Student: The target is a cupin domain-containing protein from Methylobacterium.

Target sequence: MNVLDHARQDVEAWREGVDTRMRVSALTNAHQLCIFEQFCAPGLGAPVHIHAVEEVLEVMEGQAEITLGDESRVVTADQSVVIPAGMRHGFRNIGTGILKVRATLAAAIFEASYDGRGEVSRRYTPP

Starting binder: MPLFSGKGYDHAMFAVDNRPYMLYSKDGKFYFVDPYGKEYEFEDDEDLEEFAEEILDELDVDVEVENEYEDENGNRHVYLRAKRR

This is the structural model for those sequences.
């Protein structure tokens, strides 16, 4: 049994004002899921994107506006949104403190296709 | 129907059994990305499409457009639903 000690895992700069801790992934021997946390400064979060897989996005602390397709909702601590595969979504911190979210993807790596340049992102891939 | 050829997509994605695949074009080149991030580079979209069709055959799946959109910068995205044959 390999026990993951998340207190020893790095928090990485992801984008301006957004830090991420990857908790469970292919790099930690997961095959079907990854779980990560993001810490977002006021007004910041994730621009609109899609994943090839289902996501559960949970607000752990703070207040987020979460957009899914054409709908937006305010989501607060101890609430989750299921994001279907291929659905455009994003979120932003609408509070005054740090927004903490935890995301689960139905894949062992992070992958996304962002609006804008059509930029692909793939992270936590094994060597 | 081809995933990329003549369709003008900049990004296509699908998944089979929690394994994501991605196809994209950038700077006149074409890319296939496997579930763990290995990229295969092609000089034209016909070669990308042939490679992708071989992968779909090995997976024994068909794909169909489930969602597509053009973003504010004119980039076209498509999500393909995979179905078992």
């Amino acid at each position: 049994m390999n026990v993951l000690d998340h207190a020893r895992q790095d928090v990485e700069a992801w984008r301006e004002g957004v830090d991420t801790r990857m908790r469970v992934s292919a790099l930690t021997n997961a095959h079907q899921l990854c779980i990560f946390e993001q810490f977002c400064a006021p007004g910041l979060g994730a621009p609109v994107h899609i994943h090839a897989v289902e996501e559960v996005l949970e607000v752990m602390e703070g207040q987020a506006e979460i957009t899914l397709g054409d709908e937006s909702r305010v989501v607060t601590a101890d609430q989750s949104v299921v994001i279907p595969a291929g659905m455009r979504h994003g979120f932003r911190n609408i509070g005054t403190g740090i927004l903490k979210v935890r995301a689960t993807l139905a894949a062992a790596i992070f992958e996304a296709s962002y609006d804008g340049r059509g930029e692909v992102s793939r992270r936590y891939t094994p060597p | 129907m081809p995933l990329f050829s003549g369709k003008g997509y900049d990004h296509a994605m699908f998944a089979v059994d929690n394994r994501p695949y991605m196809l994209y074009s950038k700077d006149g080149k074409f890319y296939f990305v496997d579930p763990y991030g290995k990229e295969y580079e092609f000089e034209d979209d016909e070669d990308l499409e042939e490679f992708a069709e071989e992968i779909l055959d090995e997976l024994d799946v068909d794909v169909e457009v489930e969602n597509e959109y053009e973003d504010e910068n004119g980039n076209r995205h498509v999500y393909l639903r995979a179905k078992r044959r």

Tutor: All the structures and binding changes here are computed predictions, not experimental observations.

Student: The first trial combines H11N, N18W, P20Q and Y79L. Binder His11 hydrogen-bonds to target Ser113, and Asn18 to the target's Gln32 backbone. Pro20 lies against target Ala107 and Glu111, and Tyr79 against target Ala52, Ala85 and Gly86. What happens?

Tutor: It is predicted to bind far worse, with no reliable placement on the target. Several contact points change together, so no single swap can be blamed.

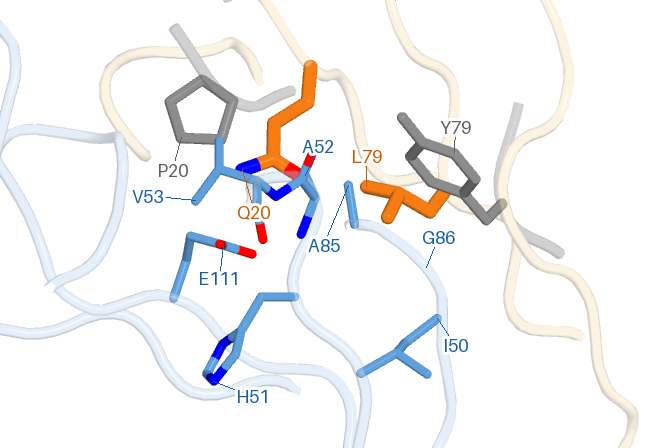
P20Q and Y79L overlaid on the earlier pose near target Ala52, Ala85 and Glu111, with old side chains gray, new ones orange and target residues blue. Dashes in these pictures mark polar contacts in a single prediction; the discussion ignores those that don't recur across predictions.

Student: What about N18T alone? That loop asparagine touches target Gln32 and Ala106, besides making its hydrogen bond.

Tutor: It ranks higher and becomes the working design. Thr18 keeps both neighbors but drops the bond. Perhaps a compact, branched side chain fits here well enough to outweigh that loss.

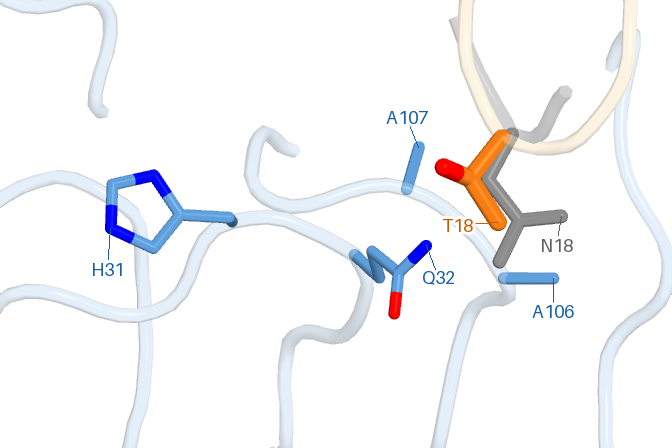
N18T beside target Gln32 and Ala106.

Student: And N67R, on the fifth strand? Asn67 hydrogen-bonds to the backbone of target Gly86.

Tutor: The ranking hardly moves, so Asn67 stays. Arginine rests on target Gly86 and Met87, apparently an even trade for the bond.

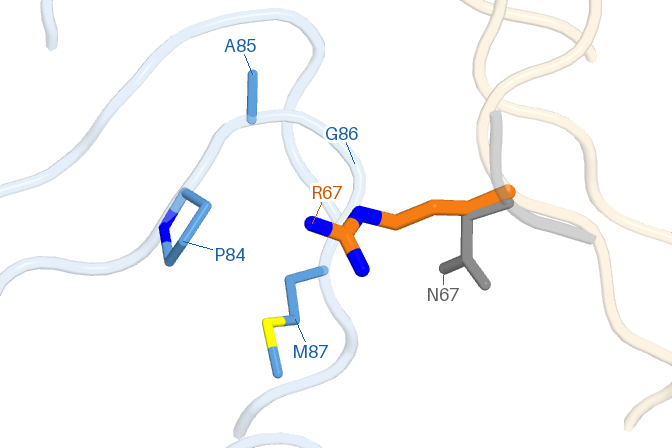
N67R beside target Gly86 and Met87.

Student: Next come H11Y, P20R, S25T and Y79I. Binder His11, Pro20 and Tyr79 still engage target Ser113, Glu111 and Ala52 respectively, while Ser25 has no steady partner.

Tutor: This variant is much less likely to bind, by the model, which finds no dependable pose. Bulkier residues at 11 and 20 might crowd the interface, but their effects cannot be separated from the rest.

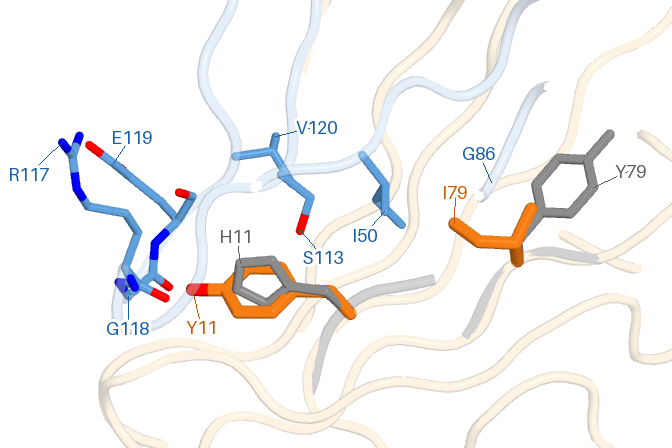
H11Y and Y79I overlaid on the earlier pose near target Ile50, Gly86, Ser113 and Glu119.

Student: Y69F removes just a hydroxyl. Binder Tyr69 sits against target Ile50 and Arg88 and hydrogen-bonds to Asp115.

Tutor: That is expected to hurt badly. The ring keeps its neighbors, but the Asp115 bond goes, as does binder His11's bond to target Ser113. In this design, the hydroxyl may help steady the surrounding contacts.

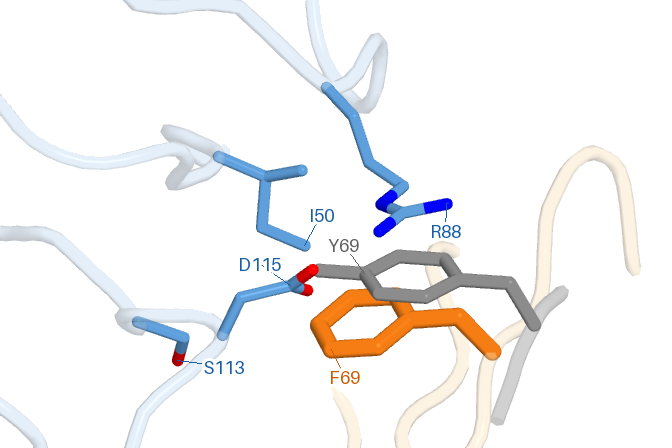
Y69F among target Ile50, Arg88 and Asp115.

Student: How about H11E, P20V, Y24W and G37Q? Binder His11 and Tyr24 both touch target Glu119 and Val120, Pro20 meets Ala107 and Glu111, and Gly37 only grazes Arg122 and Thr125.

Tutor: The result is expected to be a weaker binder. Yet Glu11 keeps the bond to target Ser113, and Gln37 adds bonds to target Glu111 and Arg122. Val20 trades target Ala107 for Ala52, and Trp24 loses target Glu119. Placing Glu11 beside that acidic residue could be costly, though nothing isolates it.

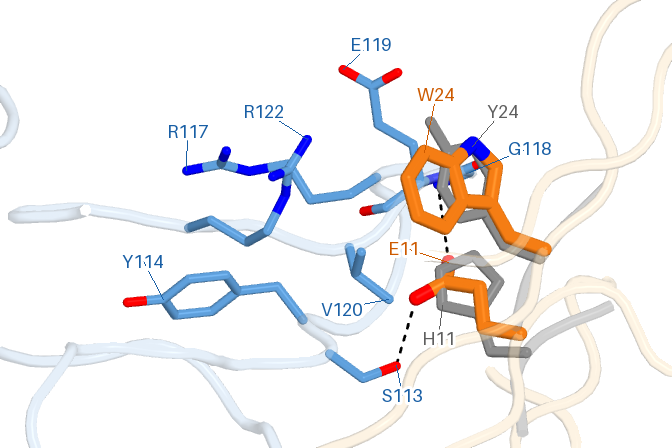
H11E and Y24W near target Ser113, Glu119 and Val120.

Student: D71E lengthens an acid on the fifth strand. Asp71 bonds to the target's Gly116 backbone and lies close to the similarly charged Asp115.

Tutor: It ranks lower. Glu71 keeps the same contacts and the charge conflict, while binder Lys26 loses a salt bridge to target Glu119. The extra length may nudge the binder out of position.

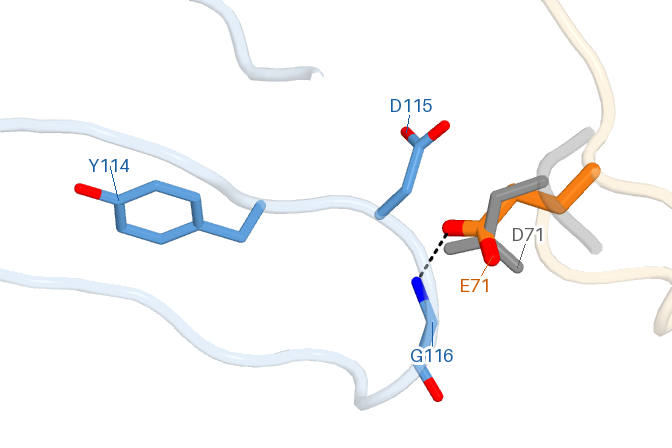
D71E beside target Asp115 and Gly116.

Student: Now T18N, Y36S, N67S and Y69E. Thr18 touches target Gln32 and Ala106, and Tyr36 brushes target Thr125 and Pro126. Asn67 and Tyr69 bond to target Gly86 and Asp115 respectively.

Tutor: Predicted binding is far worse, and no trustworthy pose emerges. Reversing the earlier gain at 18 may contribute, as may replacing a ring with an acid near target Asp115.

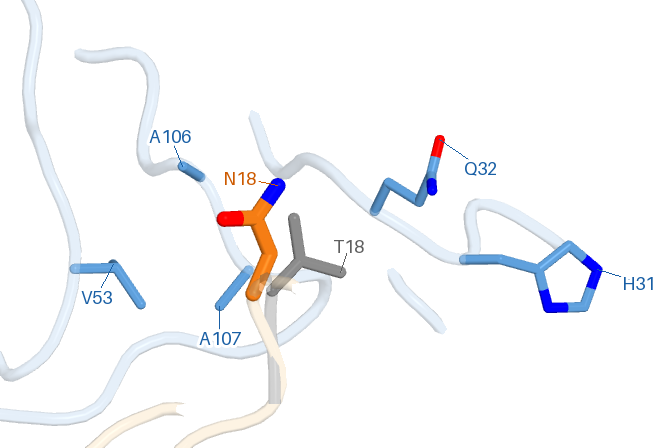
T18N near target Gln32 and Ala106.

Student: What of V33P, E39W, N73K and N75A? Val33 touches target Arg122, and Glu39 forms a salt bridge with it. Asn73 contacts target Gly116, while Asn75 skims Gly116 and Arg117.

Tutor: Together they are expected to hurt greatly, leaving the binder's position uncertain. Proline can disrupt a strand and tryptophan cannot form the salt bridge, but either explanation is a guess.

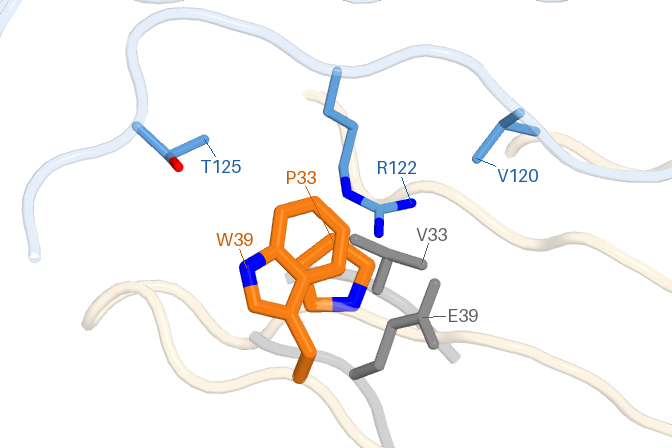
E39W and V33P overlaid on the earlier pose near target Val120 and Arg122.

Student: And V33N by itself, where that third-strand valine meets target Arg122?

Tutor: It is predicted to bind better and is carried forward. Asn33 still touches Arg122, and a polar amide may suit that charged neighbor. Elsewhere, binder Asp10 gains a salt bridge to target Arg117, while binder Lys26 loses its bridge to Glu119, so the benefit could be indirect.

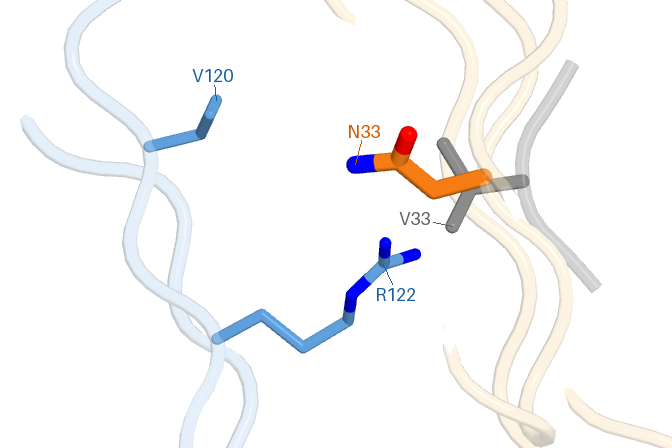
V33N near target Val120 and Arg122.

Student: Then M13I, M22Q, E39T and N67R. Met13 spans target Ile50, His51, Ala52, Ala112 and Ser113, and Met22 touches target Val120. Glu39 now scarcely reaches target Arg122, and Asn67 only brushes target Gly86 and Met87.

Tutor: This is expected to be a stronger binder, and the whole set enters the working design. Ile13 keeps to target Ile50, His51 and Ala52. Gln22 bonds to the target backbone at Ala112 and Ser121, Thr39 to target Arg122, and Arg67 to the target's Ala85 backbone. Binder Asp34 also gains a salt bridge to Arg122, though binder His11 loses its Ser113 bond. The new polar contacts plausibly help, but no swap earns individual credit, and N67R alone was neutral earlier.

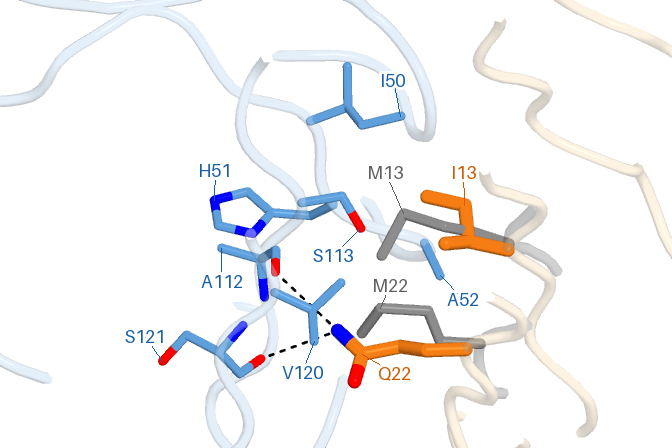
M13I and M22Q near target Ile50, Ala52, Ala112 and Ser121.

Student: What about S25M, D34A, D71L and Y79L? Ser25 now bonds to target Arg117, Asp34 pairs with target Arg122, and Asp71 bonds to target Gly116. Tyr79 covers target Ala52, Ala85 and Gly86.

Tutor: The variant ranks far lower. Those side-chain bonds disappear, although the binder's backbone bonds at 25 and 34 survive, and Leu79 no longer reaches target Ala52. The combined losses probably outweigh any relief from removing the charge near target Asp115.

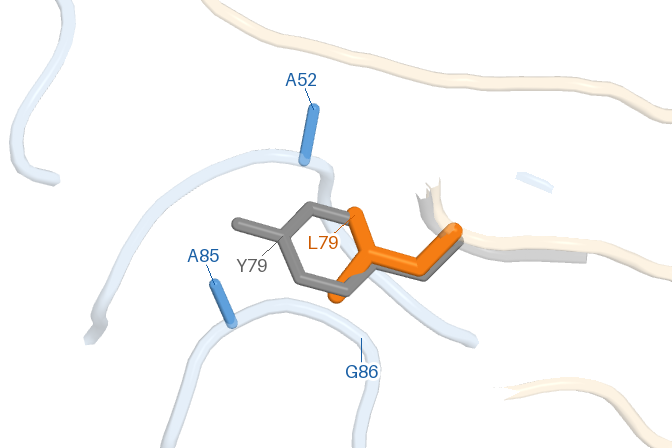
Y79L beside target Ala52, Ala85 and Gly86.

Student: D34N changes only that aspartate, which holds target Arg122 by a salt bridge and a backbone hydrogen bond.

Tutor: Predicted binding is about the same, so Asp34 remains. Asparagine keeps the backbone bond and loses the bridge, suggesting that this charge is dispensable.

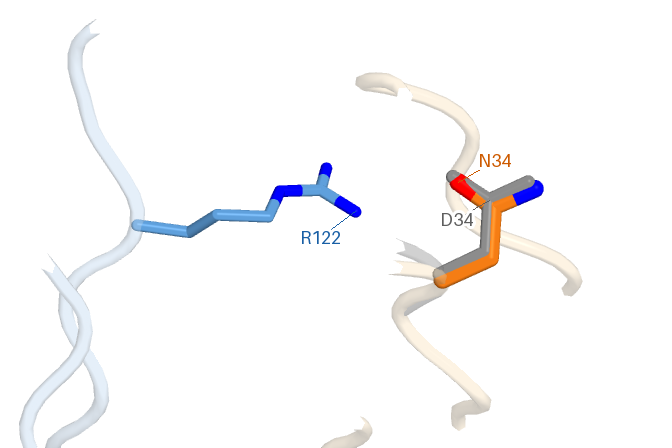
D34N beside target Arg122.

Student: And K26Y, on the second strand? Lys26 touches target Gly118 and again has its salt bridge to Glu119.

Tutor: By the model, binding becomes much less likely, with no convincing pose. Tyrosine lacks the charge, and its rigid ring may fit poorly against this target loop. Since the bridge was absent from an earlier improved design, shape may matter too.

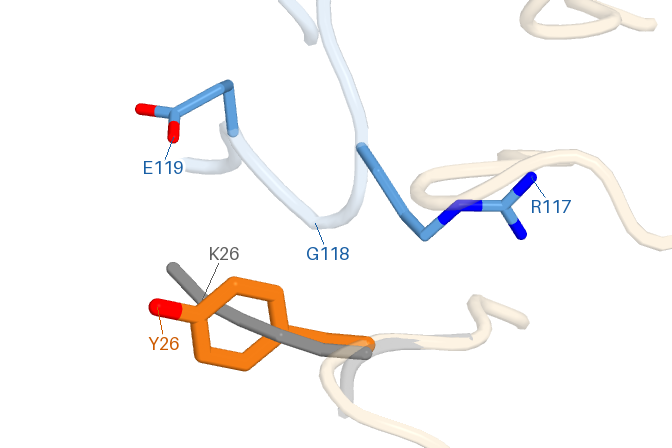
K26Y overlaid on the earlier pose near target Arg117, Gly118 and Glu119.

Student: Y69F comes up again in the current working design. Tyr69 still touches target Ile50 and Arg88 and bonds to Asp115.

Tutor: This time it ranks about level, and tyrosine is retained. The Asp115 bond is lost as before, but the other contacts hold. The interface gained since then may make the hydroxyl less important.

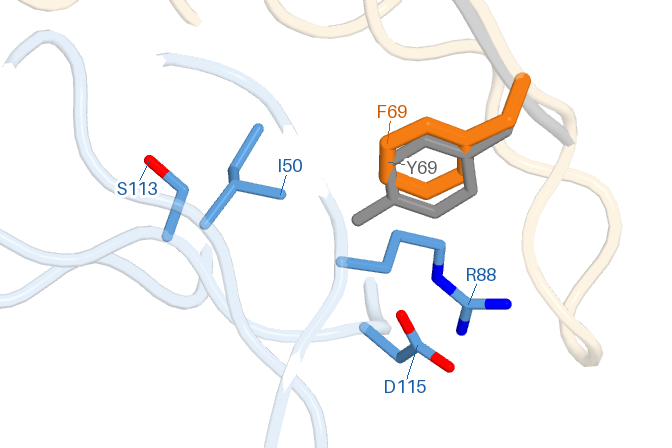
Y69F near target Ile50, Arg88 and Asp115.

Student: N33V restores valine where binder Asn33 touches target Arg122.

Tutor: It is predicted to bind worse. Valine still meets Arg122, but backbone bonds from binder Ser25 to target Gly118 and binder Lys38 to Arg122 vanish. Asparagine is thus favored in both settings, possibly through how it seats the neighboring strands.

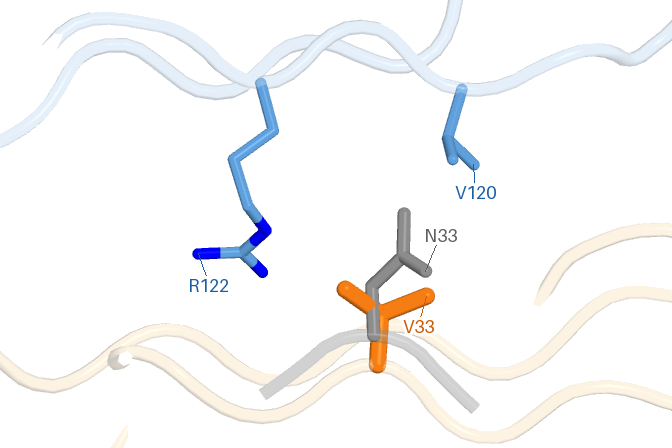
N33V beside target Val120 and Arg122.

Student: What about K38Y, on the fourth strand? Lys38 bonds to target Arg122 through its own backbone.

Tutor: No real change in binding is predicted, and Lys38 stays. Tyrosine keeps the bond, which presumably depends little on the side chain.

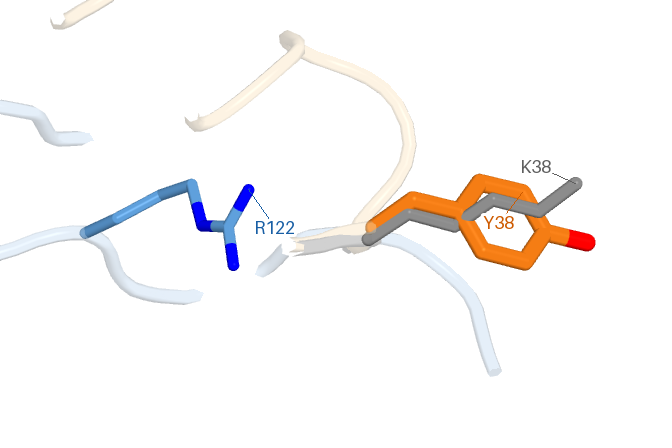
K38Y beside target Arg122.

Student: Which design comes out best overall?

Tutor: The one carrying M13I, N18T, M22Q, V33N, E39T and N67R. It ranks far above the start, with a confidently predicted interface.

Final binder: MPLFSGKGYDHAIFAVDTRPYQLYSKDGKFYFNDPYGKTYEFEDDEDLEEFAEEILDELDVDVEVEREYEDENGNRHVYLRAKRR

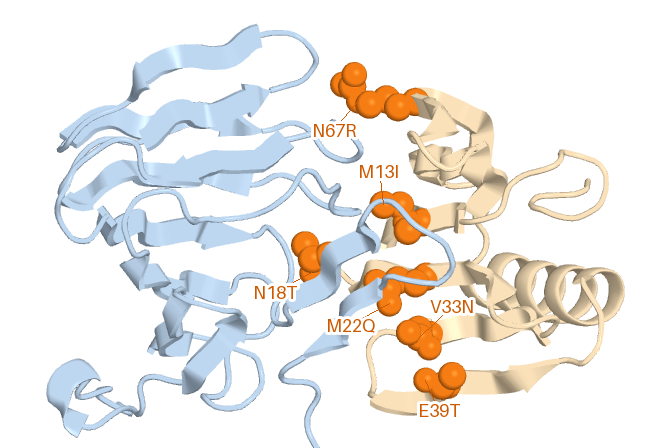
The final complex, with the target pale blue, the binder pale orange and side chains that differ from the start as orange spheres.

Student: So what does this target want from a binder?

Tutor: The predictions favor nonpolar cover around target Ile50 and Ala52, supplied by binder Ile13, Ala15 and the rings at 69 and 79, plus a compact threonine at 18 against target Gln32 and Ala106.

Along the target's stretch from Ala112 to Arg122, they favor polar partners. Single swaps support asparagine at binder position 33, lysine at 26 and the shorter acid at 71. Binder Asp10, His11, Gln22, Ser25 and Thr39 also bond along this stretch, and Arg67 reaches the target's Ala85 backbone, but none has a demonstrated individual benefit. Binder positions 34 and 38 tolerate the single swaps tried, which preserve their backbone bonds.

The predictions argue against tyrosine at 26, valine at 33, glutamate at 71 and stripping several polar contacts at once. They also favor keeping Tyr69's hydroxyl, whose loss is costly in one design and harmless in another.